Engineer: How does a minibinder grip a beta sheet where greasy and aromatic side chains lie close to acidic ones? Covering the first kind sheds water favorably, while burying the second without a partner is costly. Our target is a nuclear transport factor 2 family protein from Alphaproteobacteria.

Target sequence: MLPDLETARRIAQAHCAAWTSREPDAVANRYAEQTTMGMNGNDPMTSKAEIAEMAGAFMADFPDLTLSLDSVLVAGRHMIYAWTFEGHHKESFNPVCFSGWEEWDLDDDLKVTKSLGWYDVADYERQVAGT

Starting binder, 94 residues: SESREEREEVERLLAEARRGKVKDPEKPKEFLRRRVRQIREAGGEVPEDVLEYVEEAIELLDEGLGSIKNRWFFAFLLVFSKLYLDELLEEARR

Modelled complex:
């Protein structure tokens, strides 16, 4: 069954809520058993375990992180959503507020089978450093 | 009717946009306009809401992609417009 825009928004909201819960497995559970996730053109993660590990690293670095949904679009089983990540770095207490977006392929159960995420890494790093 | 070179150029435009490094803003405009034209030449129609995404993407290119937010928002619109327009073109050619 193909998701309509209302369903796509709910999926994206659930994804943002999983990140905001700061439970790494809640994020990984949004993904299919066979999945890939690439960030910023780097070599992709190829398992839910790697995705949980990545999410956990962000959650450890930003113990008050929130992820909010800015926009979502859907065409067939392809979804794109834009997000804003906010939090304070655990060591420096520098605030971060940066936006990005993620494009997805979905399976019949509406789990993510392929994800590409994009944000400005240099901007993120400047905010973490406080510069 | 797409050549390998044309597909590779489109993928290069998407990669540039995703990384916020659009070098020649006329190239993605030409792509978007070409896809709309191809659909119409094949007897298809482009829905008004899809045309609005295309027009917004072109407006961002015309305004300039100086801010980080505009760069990723343009990339978002370009990727989505390509997905939608490619699907419409396939349907029109069936």
């Amino acid at each position: 069954m193909l998701p309509d825009l209302e369903t796509a928004r709910r999926i994206a909201q659930a994804h943002c809520a999983a990140w905001t819960s700061r439970e790494p497995d809640a994020v990984a559970n949004r993904y299919a058993e066979q999945t890939t996730m690439g960030m910023n053109g780097n070599d992709p993660m190829t398992s839910k375990a790697e995705i949980a590990e990545m999410a956990g690293a962000f959650m450890a670095d930003f113990p008050d992180l929130t992820l909010s949904l800015d926009s979502v679009l859907v065409a067939g089983r392809h979804m794109i959503y834009a997000w804003t990540f906010e939090g304070h770095h655990k060591e420096s207490f520098n605030p971060v507020c940066f936006s990005g977006w993620e494009e997805w392929d979905l399976d019949d159960d509406l789990k993510v089978t392929k994800s590409l995420g994009w944000y400005d890494v240099a901007d993120y790093e400047r905010q973490v450093a406080g510069t | 009717s797409e050549s390998r070179e044309e597909r590779e150029e489109v993928e290069r435009l998407l990669a540039e946009a995703r990384r916020g490094k659009v070098k020649d803003p006329e190239k993605p405009k030409e792509f978007l306009r070409r896809r709309v034209r191809q659909i119409r030449e094949a007897g298809g129609e482009v829905p008004e809401d899809v045309l609005e995404y295309v027009e917004e993407a072109i407006e961002l290119l015309d305004e300039g992609l100086g801010s980080i937010k505009n760069r990723w928002f343009f990339a978002f619109l370009l990727v989505f417009s390509k997905l939608y327009l490619d699907e419409l073109l396939e349907e029109a050619r069936r």

Analyst: The binder meets that surface with helices 1 and 4. All structures here are computed models, and the outcomes are predictions drawn from them, not measurements. Each mutant is compared with the parent sequence, the best design up to that point.

Engineer: Should F80W with L83Y, both in helix 4, be considered a downgrade?

Analyst: No, a large predicted upgrade, and both edits enter the parent sequence. W80 keeps phenylalanine's contacts with target L73 and V74, adds target I80, and hydrogen-bonds to the V74 backbone. Y83 lies against target H78, as leucine did. Binder V79 loses touch with target I80. Larger rings may cover the strands better, but neither edit can take the credit alone.

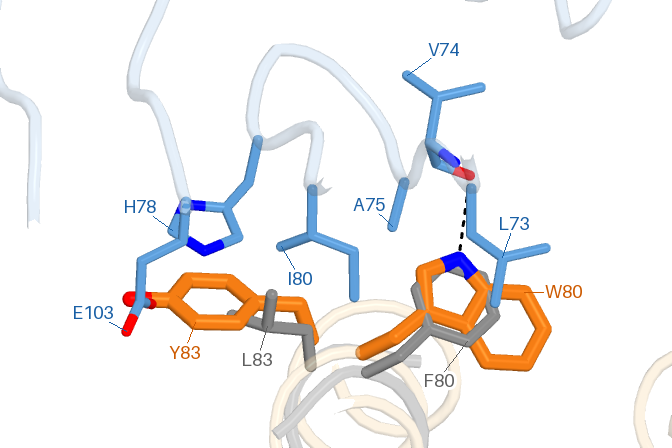
F80W and L83Y near target L73, V74, H78 and I80, with old side chains gray, new ones orange and target residues blue. Each close-up shows one of several predicted models, with close polar atoms joined by dashes; only those that persist from model to model count as bonds in the text.

Engineer: What is your best estimate for R18H, in helix 1: does it strengthen, weaken or preserve predicted binding?

Analyst: Weakens it greatly, by this prediction. Arginine rests on target W101 and W118 and forms a salt bridge with target E103. Histidine is shorter and mostly neutral, so it probably cannot do both jobs, though the mutant cannot be placed reliably enough to tell.

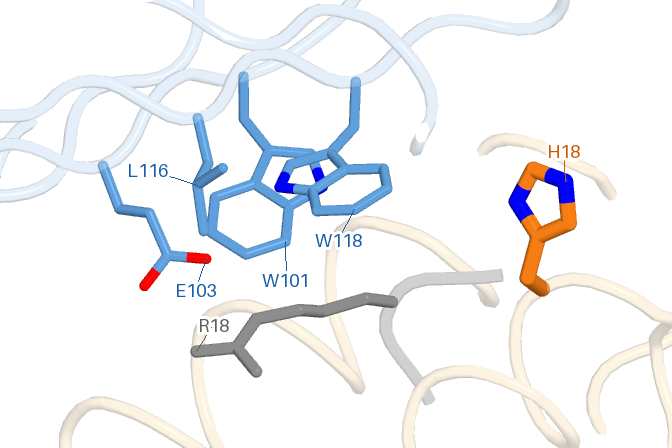
R18H, overlaid on the parent's pose, with target W101, E103 and W118.

Engineer: Would weaker binding be expected from V79A with Y84R, in helix 4?

Analyst: Yes, much weaker binding is predicted. In the parent sequence, V79 touches target W101 and Y84 touches target A75. The mutant has no trustworthy placement. Shrinking one hydrophobic contact and putting a charge at another could each do harm.

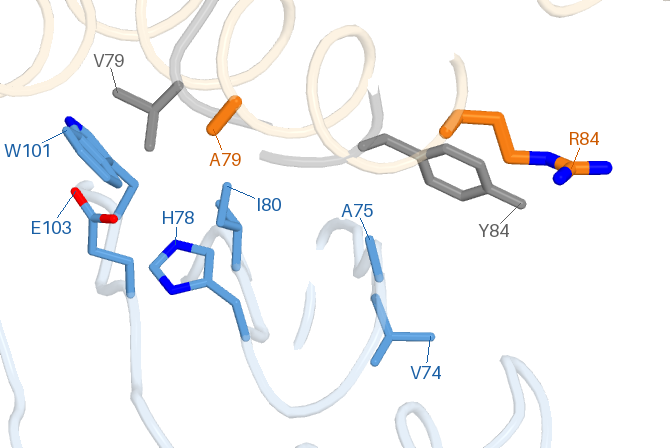
V79A and Y84R with target A75, H78, I80 and W101.

Engineer: Is L77F, on the same helix, a step down?

Analyst: Yes, a steep one in the predictions. Neither side chain makes a lasting contact with the target, although binder I68 comes away from target D120. The ring might disturb the binder's own packing, but the contacts do not explain so large a drop.

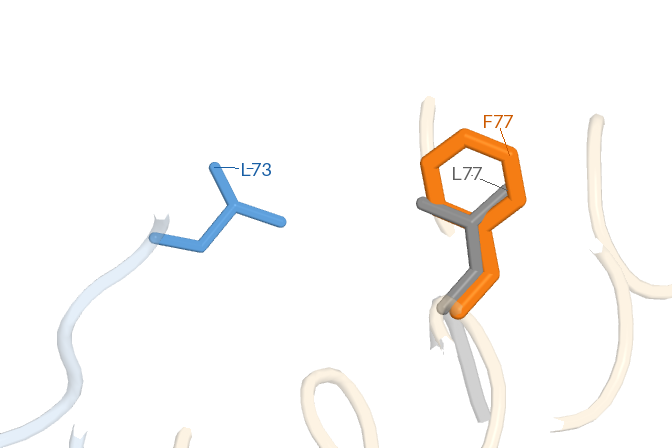
L77F with target L73.

Engineer: How do you estimate L77F fares together with E87T, further along helix 4?

Analyst: It sharply weakens predicted binding. Position 77 still has no stable contact, and threonine loses glutamate's hydrogen bond to the backbone of target G76. Binder W72 shifts from target A82 to Y119 and D120. Since L77F does badly alone, the effect of E87T is unclear.

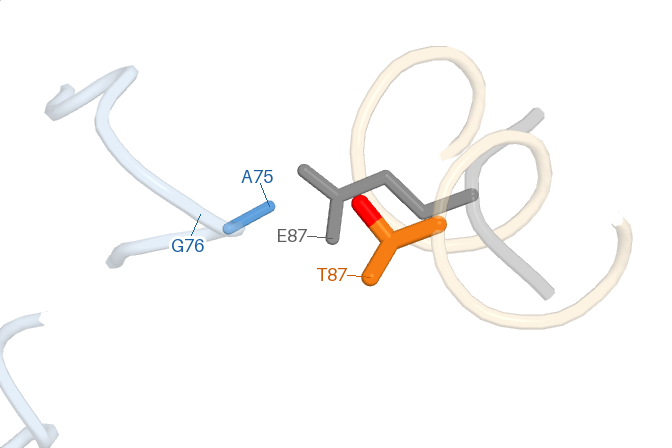
E87T with target A75 and G76.

Engineer: Would the binder's A75G mutant be expected to bind less well?

Analyst: No, better binding is expected, and the edit is carried forward. Alanine in helix 4 presses on target W101, whereas glycine only grazes it. Binder W72 leaves target A82 and gains a backbone hydrogen bond to W101. Binder R19 bonds to the backbone of target N40, and binder I68 reaches target D123. Glycine usually destabilizes a helix, but removing the methyl may let this one settle closer.

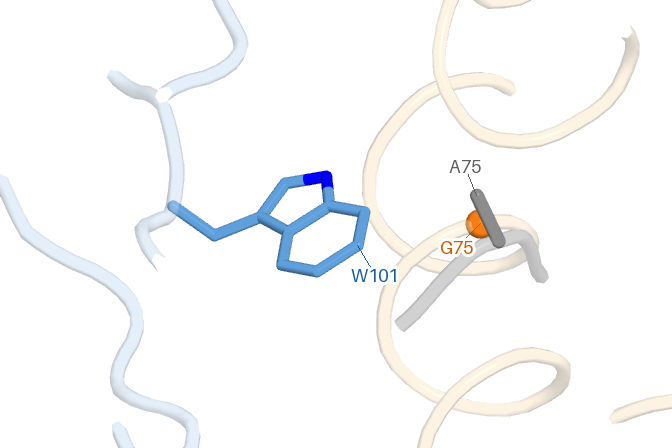
A75G with target W101.

Engineer: Does W72Q, about a turn earlier, count as a downgrade?

Analyst: No, a predicted upgrade, and it joins the parent sequence. Tryptophan lies against target W118, Y119 and D120, with its backbone bonded to target W101. Glutamine instead leans on W101 and hydrogen-bonds to the backbone of target S99, while binder R19 loses its bond to target N40. The bulky indole may simply fit this spot less comfortably.

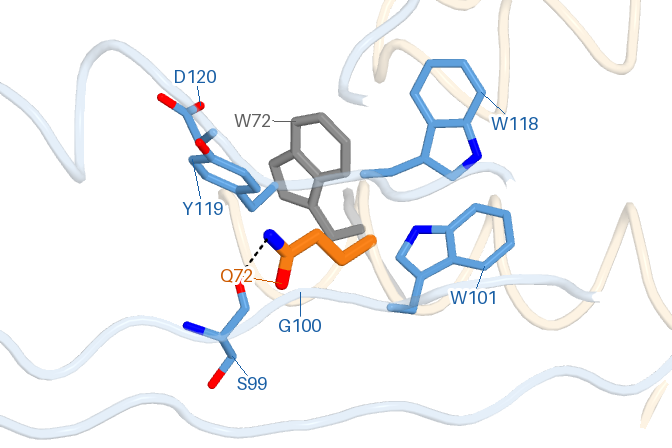
W72Q with target S99, W101, W118, Y119 and D120.

Engineer: Is S81L, also in helix 4, predicted to strengthen, weaken or preserve binding?

Analyst: It preserves it, as modelled. Neither serine nor leucine consistently reaches the target, so the added hydrophobic surface apparently has nothing there to cover. The parent sequence keeps S81.

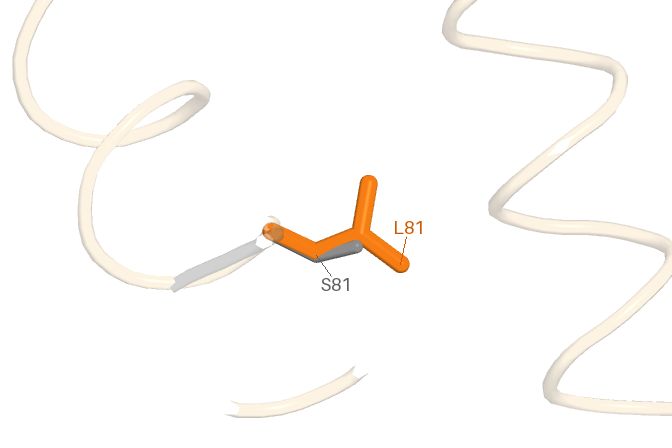
S81L, with no target residue near enough to be drawn.

Engineer: Would poorer binding be expected from Q72F?

Analyst: No, comparable binding is expected, and Q72 stays. Phenylalanine gives up the bond to target S99 but contacts target W101, W118, Y119 and D120, and its backbone bonds to W101. A moderately sized ring seems a fair exchange for the polar contact.

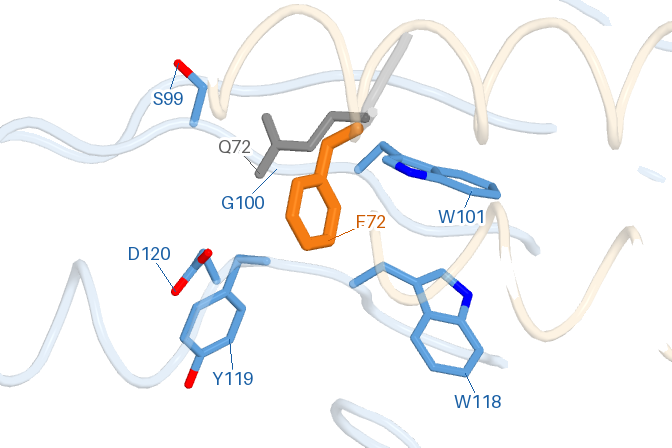
Q72F with target S99, W101, W118, Y119 and D120.

Engineer: Should we regard Y84F as a downgrade?

Analyst: No, essentially a lateral move in the predictions, so Y84 remains. Either ring sits on target A75, which suggests that the hydroxyl adds little.

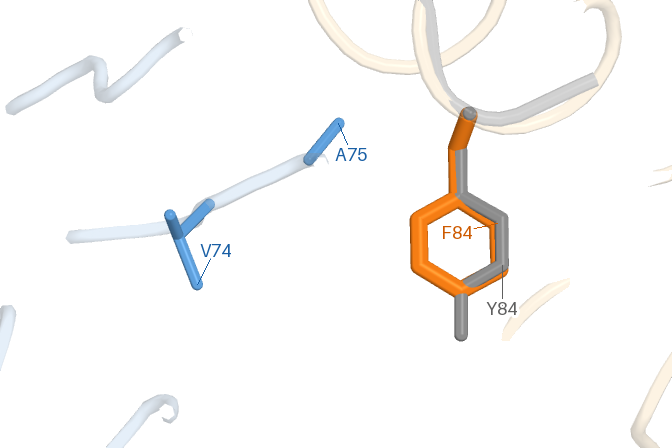
Y84F with target V74 and A75.

Engineer: What is your estimate for I68A, early in helix 4?

Analyst: It weakens computed binding. Isoleucine spans target D120, in a loop, and D123, in a helix. Alanine only brushes D120, and binder F76 loses contact with target V72. Even beside acidic residues, a branched nonpolar side chain seems to provide useful packing.

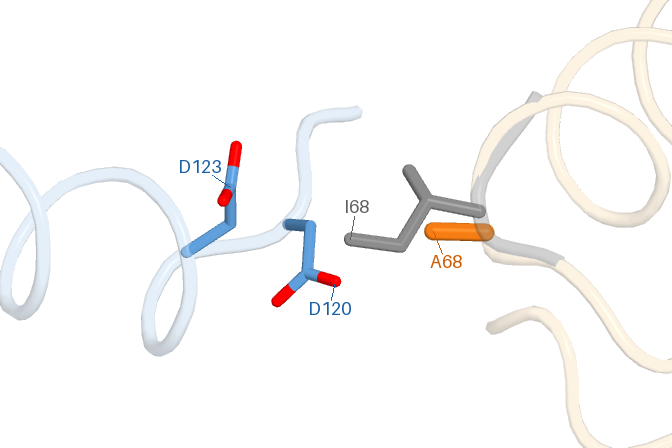
I68A with target D120 and D123.

Engineer: Is weaker binding expected with R18K and I68R together?

Analyst: Yes, weaker binding is predicted. K18 retains the contacts with target W101 and W118 and the bridge to E103. R68 keeps isoleucine's contacts with target D120 and D123 and adds salt bridges to both, but approaches the positive target R126. Binder Q72 also slips off W101. Repulsion or the cost of stripping water from charges may outweigh the new bridges, though the edits cannot be judged separately.

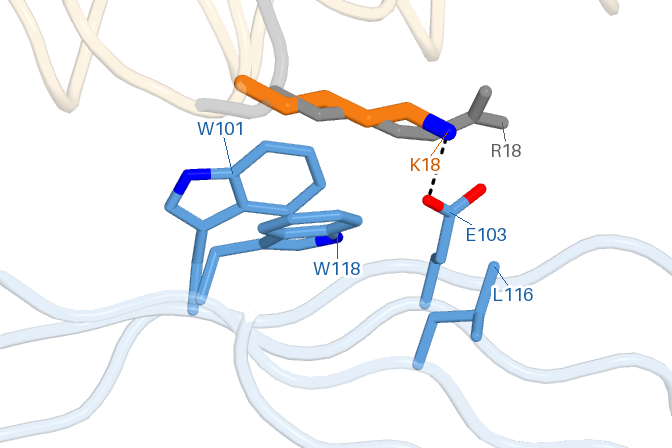
R18K with target W101, E103 and W118.

Engineer: Is R18N a downgrade from the parent sequence?

Analyst: Yes, a severe one, as predicted. Asparagine still touches target W118 and bonds to the backbone of target Y119, but loses W101 and E103. The interface rearranges: binder R7 pairs with E103, and binder L14 and A15 meet W118, while binder Y53 and F76 lose target L73 and W101, respectively. The replacements apparently do not make up for arginine's reach and charge.

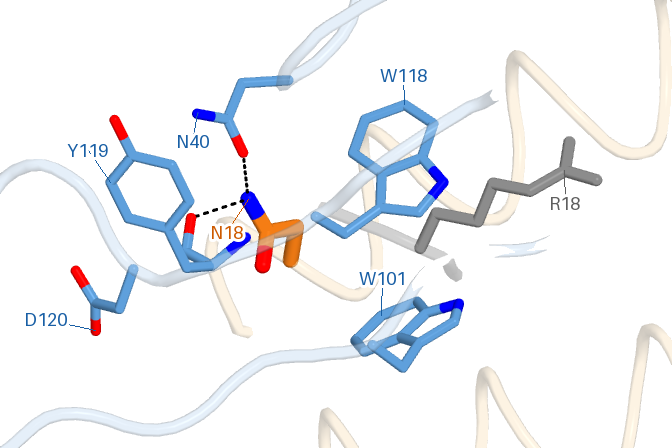
R18N, with the parent overlaid on the new pose, beside target N40, W101, W118 and Y119.

Engineer: Does F76V with W80L strengthen, weaken or preserve modelled binding?

Analyst: Weakens it markedly, by this prediction. F76, in the middle of helix 4, covers target S71, V72, L73, I80, Y81, A82 and W101, while valine reaches only I80 and W101. L80 touches target L73 and I80 but loses tryptophan's packing and hydrogen bond at V74. Shrinking both side chains probably leaves the strands poorly covered.

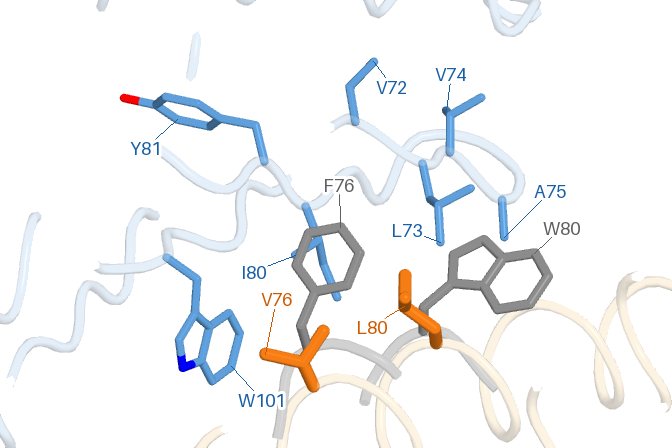
F76V and W80L with target V72, L73, V74, I80 and W101.

Engineer: Would R18H be expected to bind less well in the present parent sequence?

Analyst: Yes, far weaker binding is expected. Histidine touches target N40 and W118, losing arginine's hold on W101 and E103. Binder R7 takes over E103 but comes near the like-charged target K114, and binder L14 meets W101. Binder Y53 loses target L73, and binder F76 loses target S71 and V72. Position 18 thus seems to help seat the whole binder.

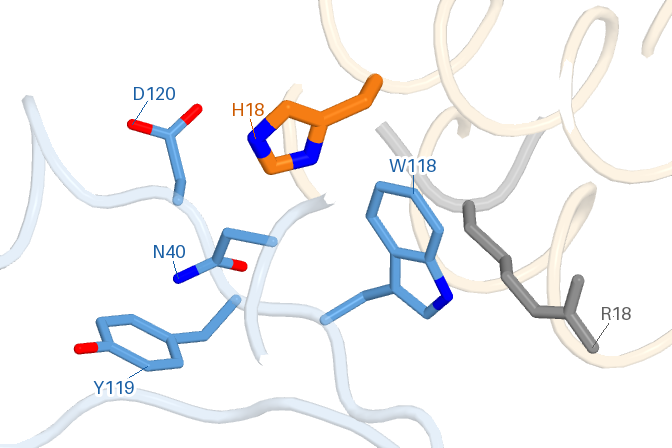
R18H, with the parent overlaid on the new pose, beside target N40, W118 and Y119.

Engineer: Should R18W with I68K be considered a downgrade?

Analyst: Yes, a large predicted downgrade. No dependable arrangement emerges, so the new contacts are unknown. Tryptophan cannot replace arginine's salt bridge to target E103, and lysine may not reproduce isoleucine's fit against target D120 and D123. Either could contribute.

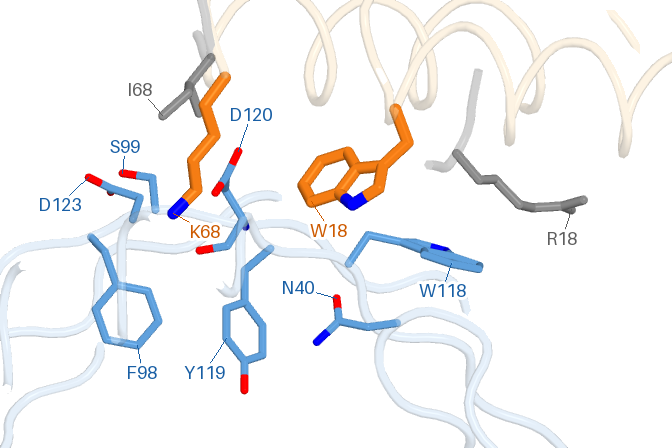
R18W and I68K, overlaid on the parent's pose, with target N40, W118, D120 and D123.

Engineer: What is your best estimate for Y83N?

Analyst: It preserves predicted binding, and Y83 is kept. Asparagine maintains the contact with target H78 and adds a hydrogen bond to it. Histidine can partner both rings and polar groups, which may explain the tolerance.

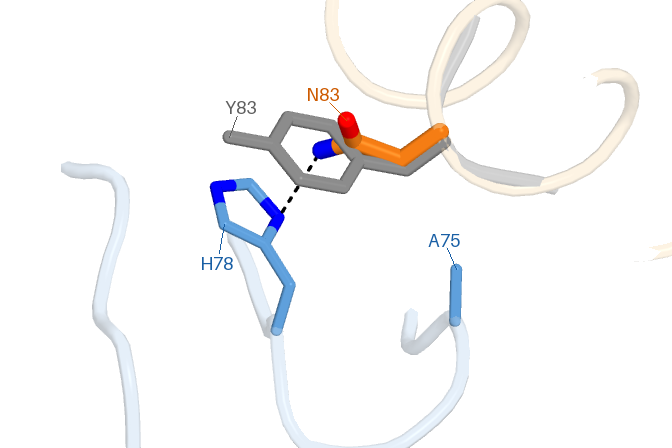
Y83N with target A75 and H78.

Engineer: Would one anticipate a loss from W80F?

Analyst: No, similar binding is predicted, so W80 stays. Phenylalanine cannot hydrogen-bond to the backbone of target V74, but it still covers L73 and V74 and adds target A75 and I80. That bond looks dispensable in this parent sequence, which cautions against crediting it for the gain from F80W with L83Y.

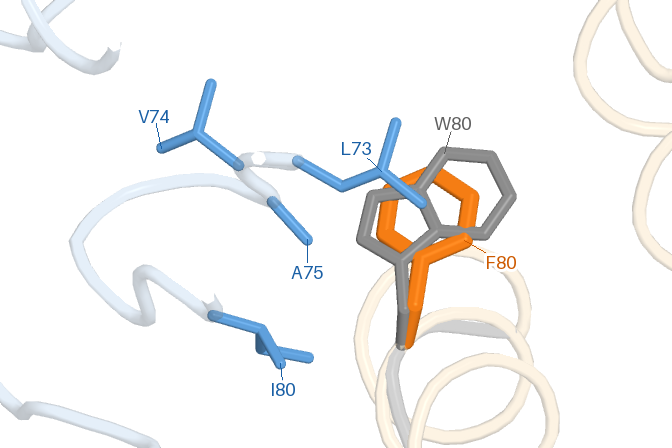
W80F with target L73, V74, A75 and I80.

Engineer: Is F76K a downgrade?

Analyst: No, the prediction is about level, and F76 is retained. Lysine keeps target I80, A82 and W101 while giving up S71, V72, L73 and Y81. Its long hydrocarbon stem may stand in for part of the ring, though the contacts do not fully explain why so little changes.

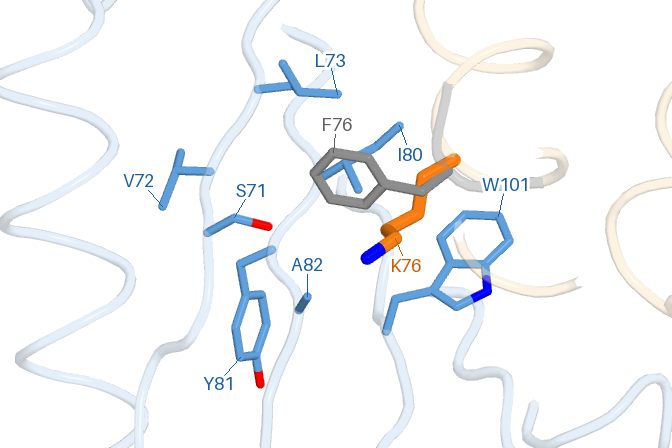
F76K with target S71, V72, L73, I80, Y81, A82 and W101.

Engineer: Which design comes out best overall?

Analyst: The one carrying W72Q, A75G, F80W and L83Y. It is predicted to bind far better than the start, with a confidently modelled interface.

Final sequence: SESREEREEVERLLAEARRGKVKDPEKPKEFLRRRVRQIREAGGEVPEDVLEYVEEAIELLDEGLGSIKNRQFFGFLLVWSKYYLDELLEEARR

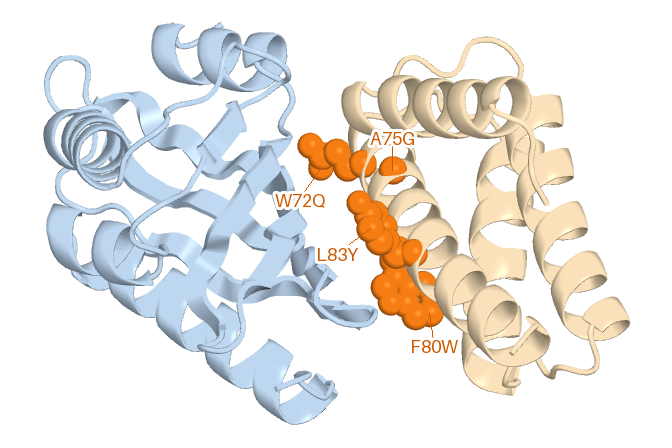
The final complex, with the target pale blue, the binder pale orange and side chains that differ from the start as orange spheres.

Engineer: So what does this target want from a binder?

Analyst: The predictions favor arginine at binder position 18, lying across target W101 and W118 and pairing with E103. Along helix 4, they favor isoleucine at 68 against target D120 and D123, glutamine or phenylalanine at 72, and glycine at 75 opposite target W101. Over the hydrophobic strands, they favor phenylalanine or a long lysine at 76 and an aromatic ring at 80, supported by binder Y53 and V79. Position 83 accepts tyrosine or asparagine beside target H78, and 84 accepts tyrosine or phenylalanine on target A75.

They disfavor short, neutral residues at 18, alanine at 68 and phenylalanine at 77. They also disfavor shrinking 76 and 80 together, combining V79A with Y84R, and pairing a replacement at 18 with a positive charge at 68, even when new salt bridges form.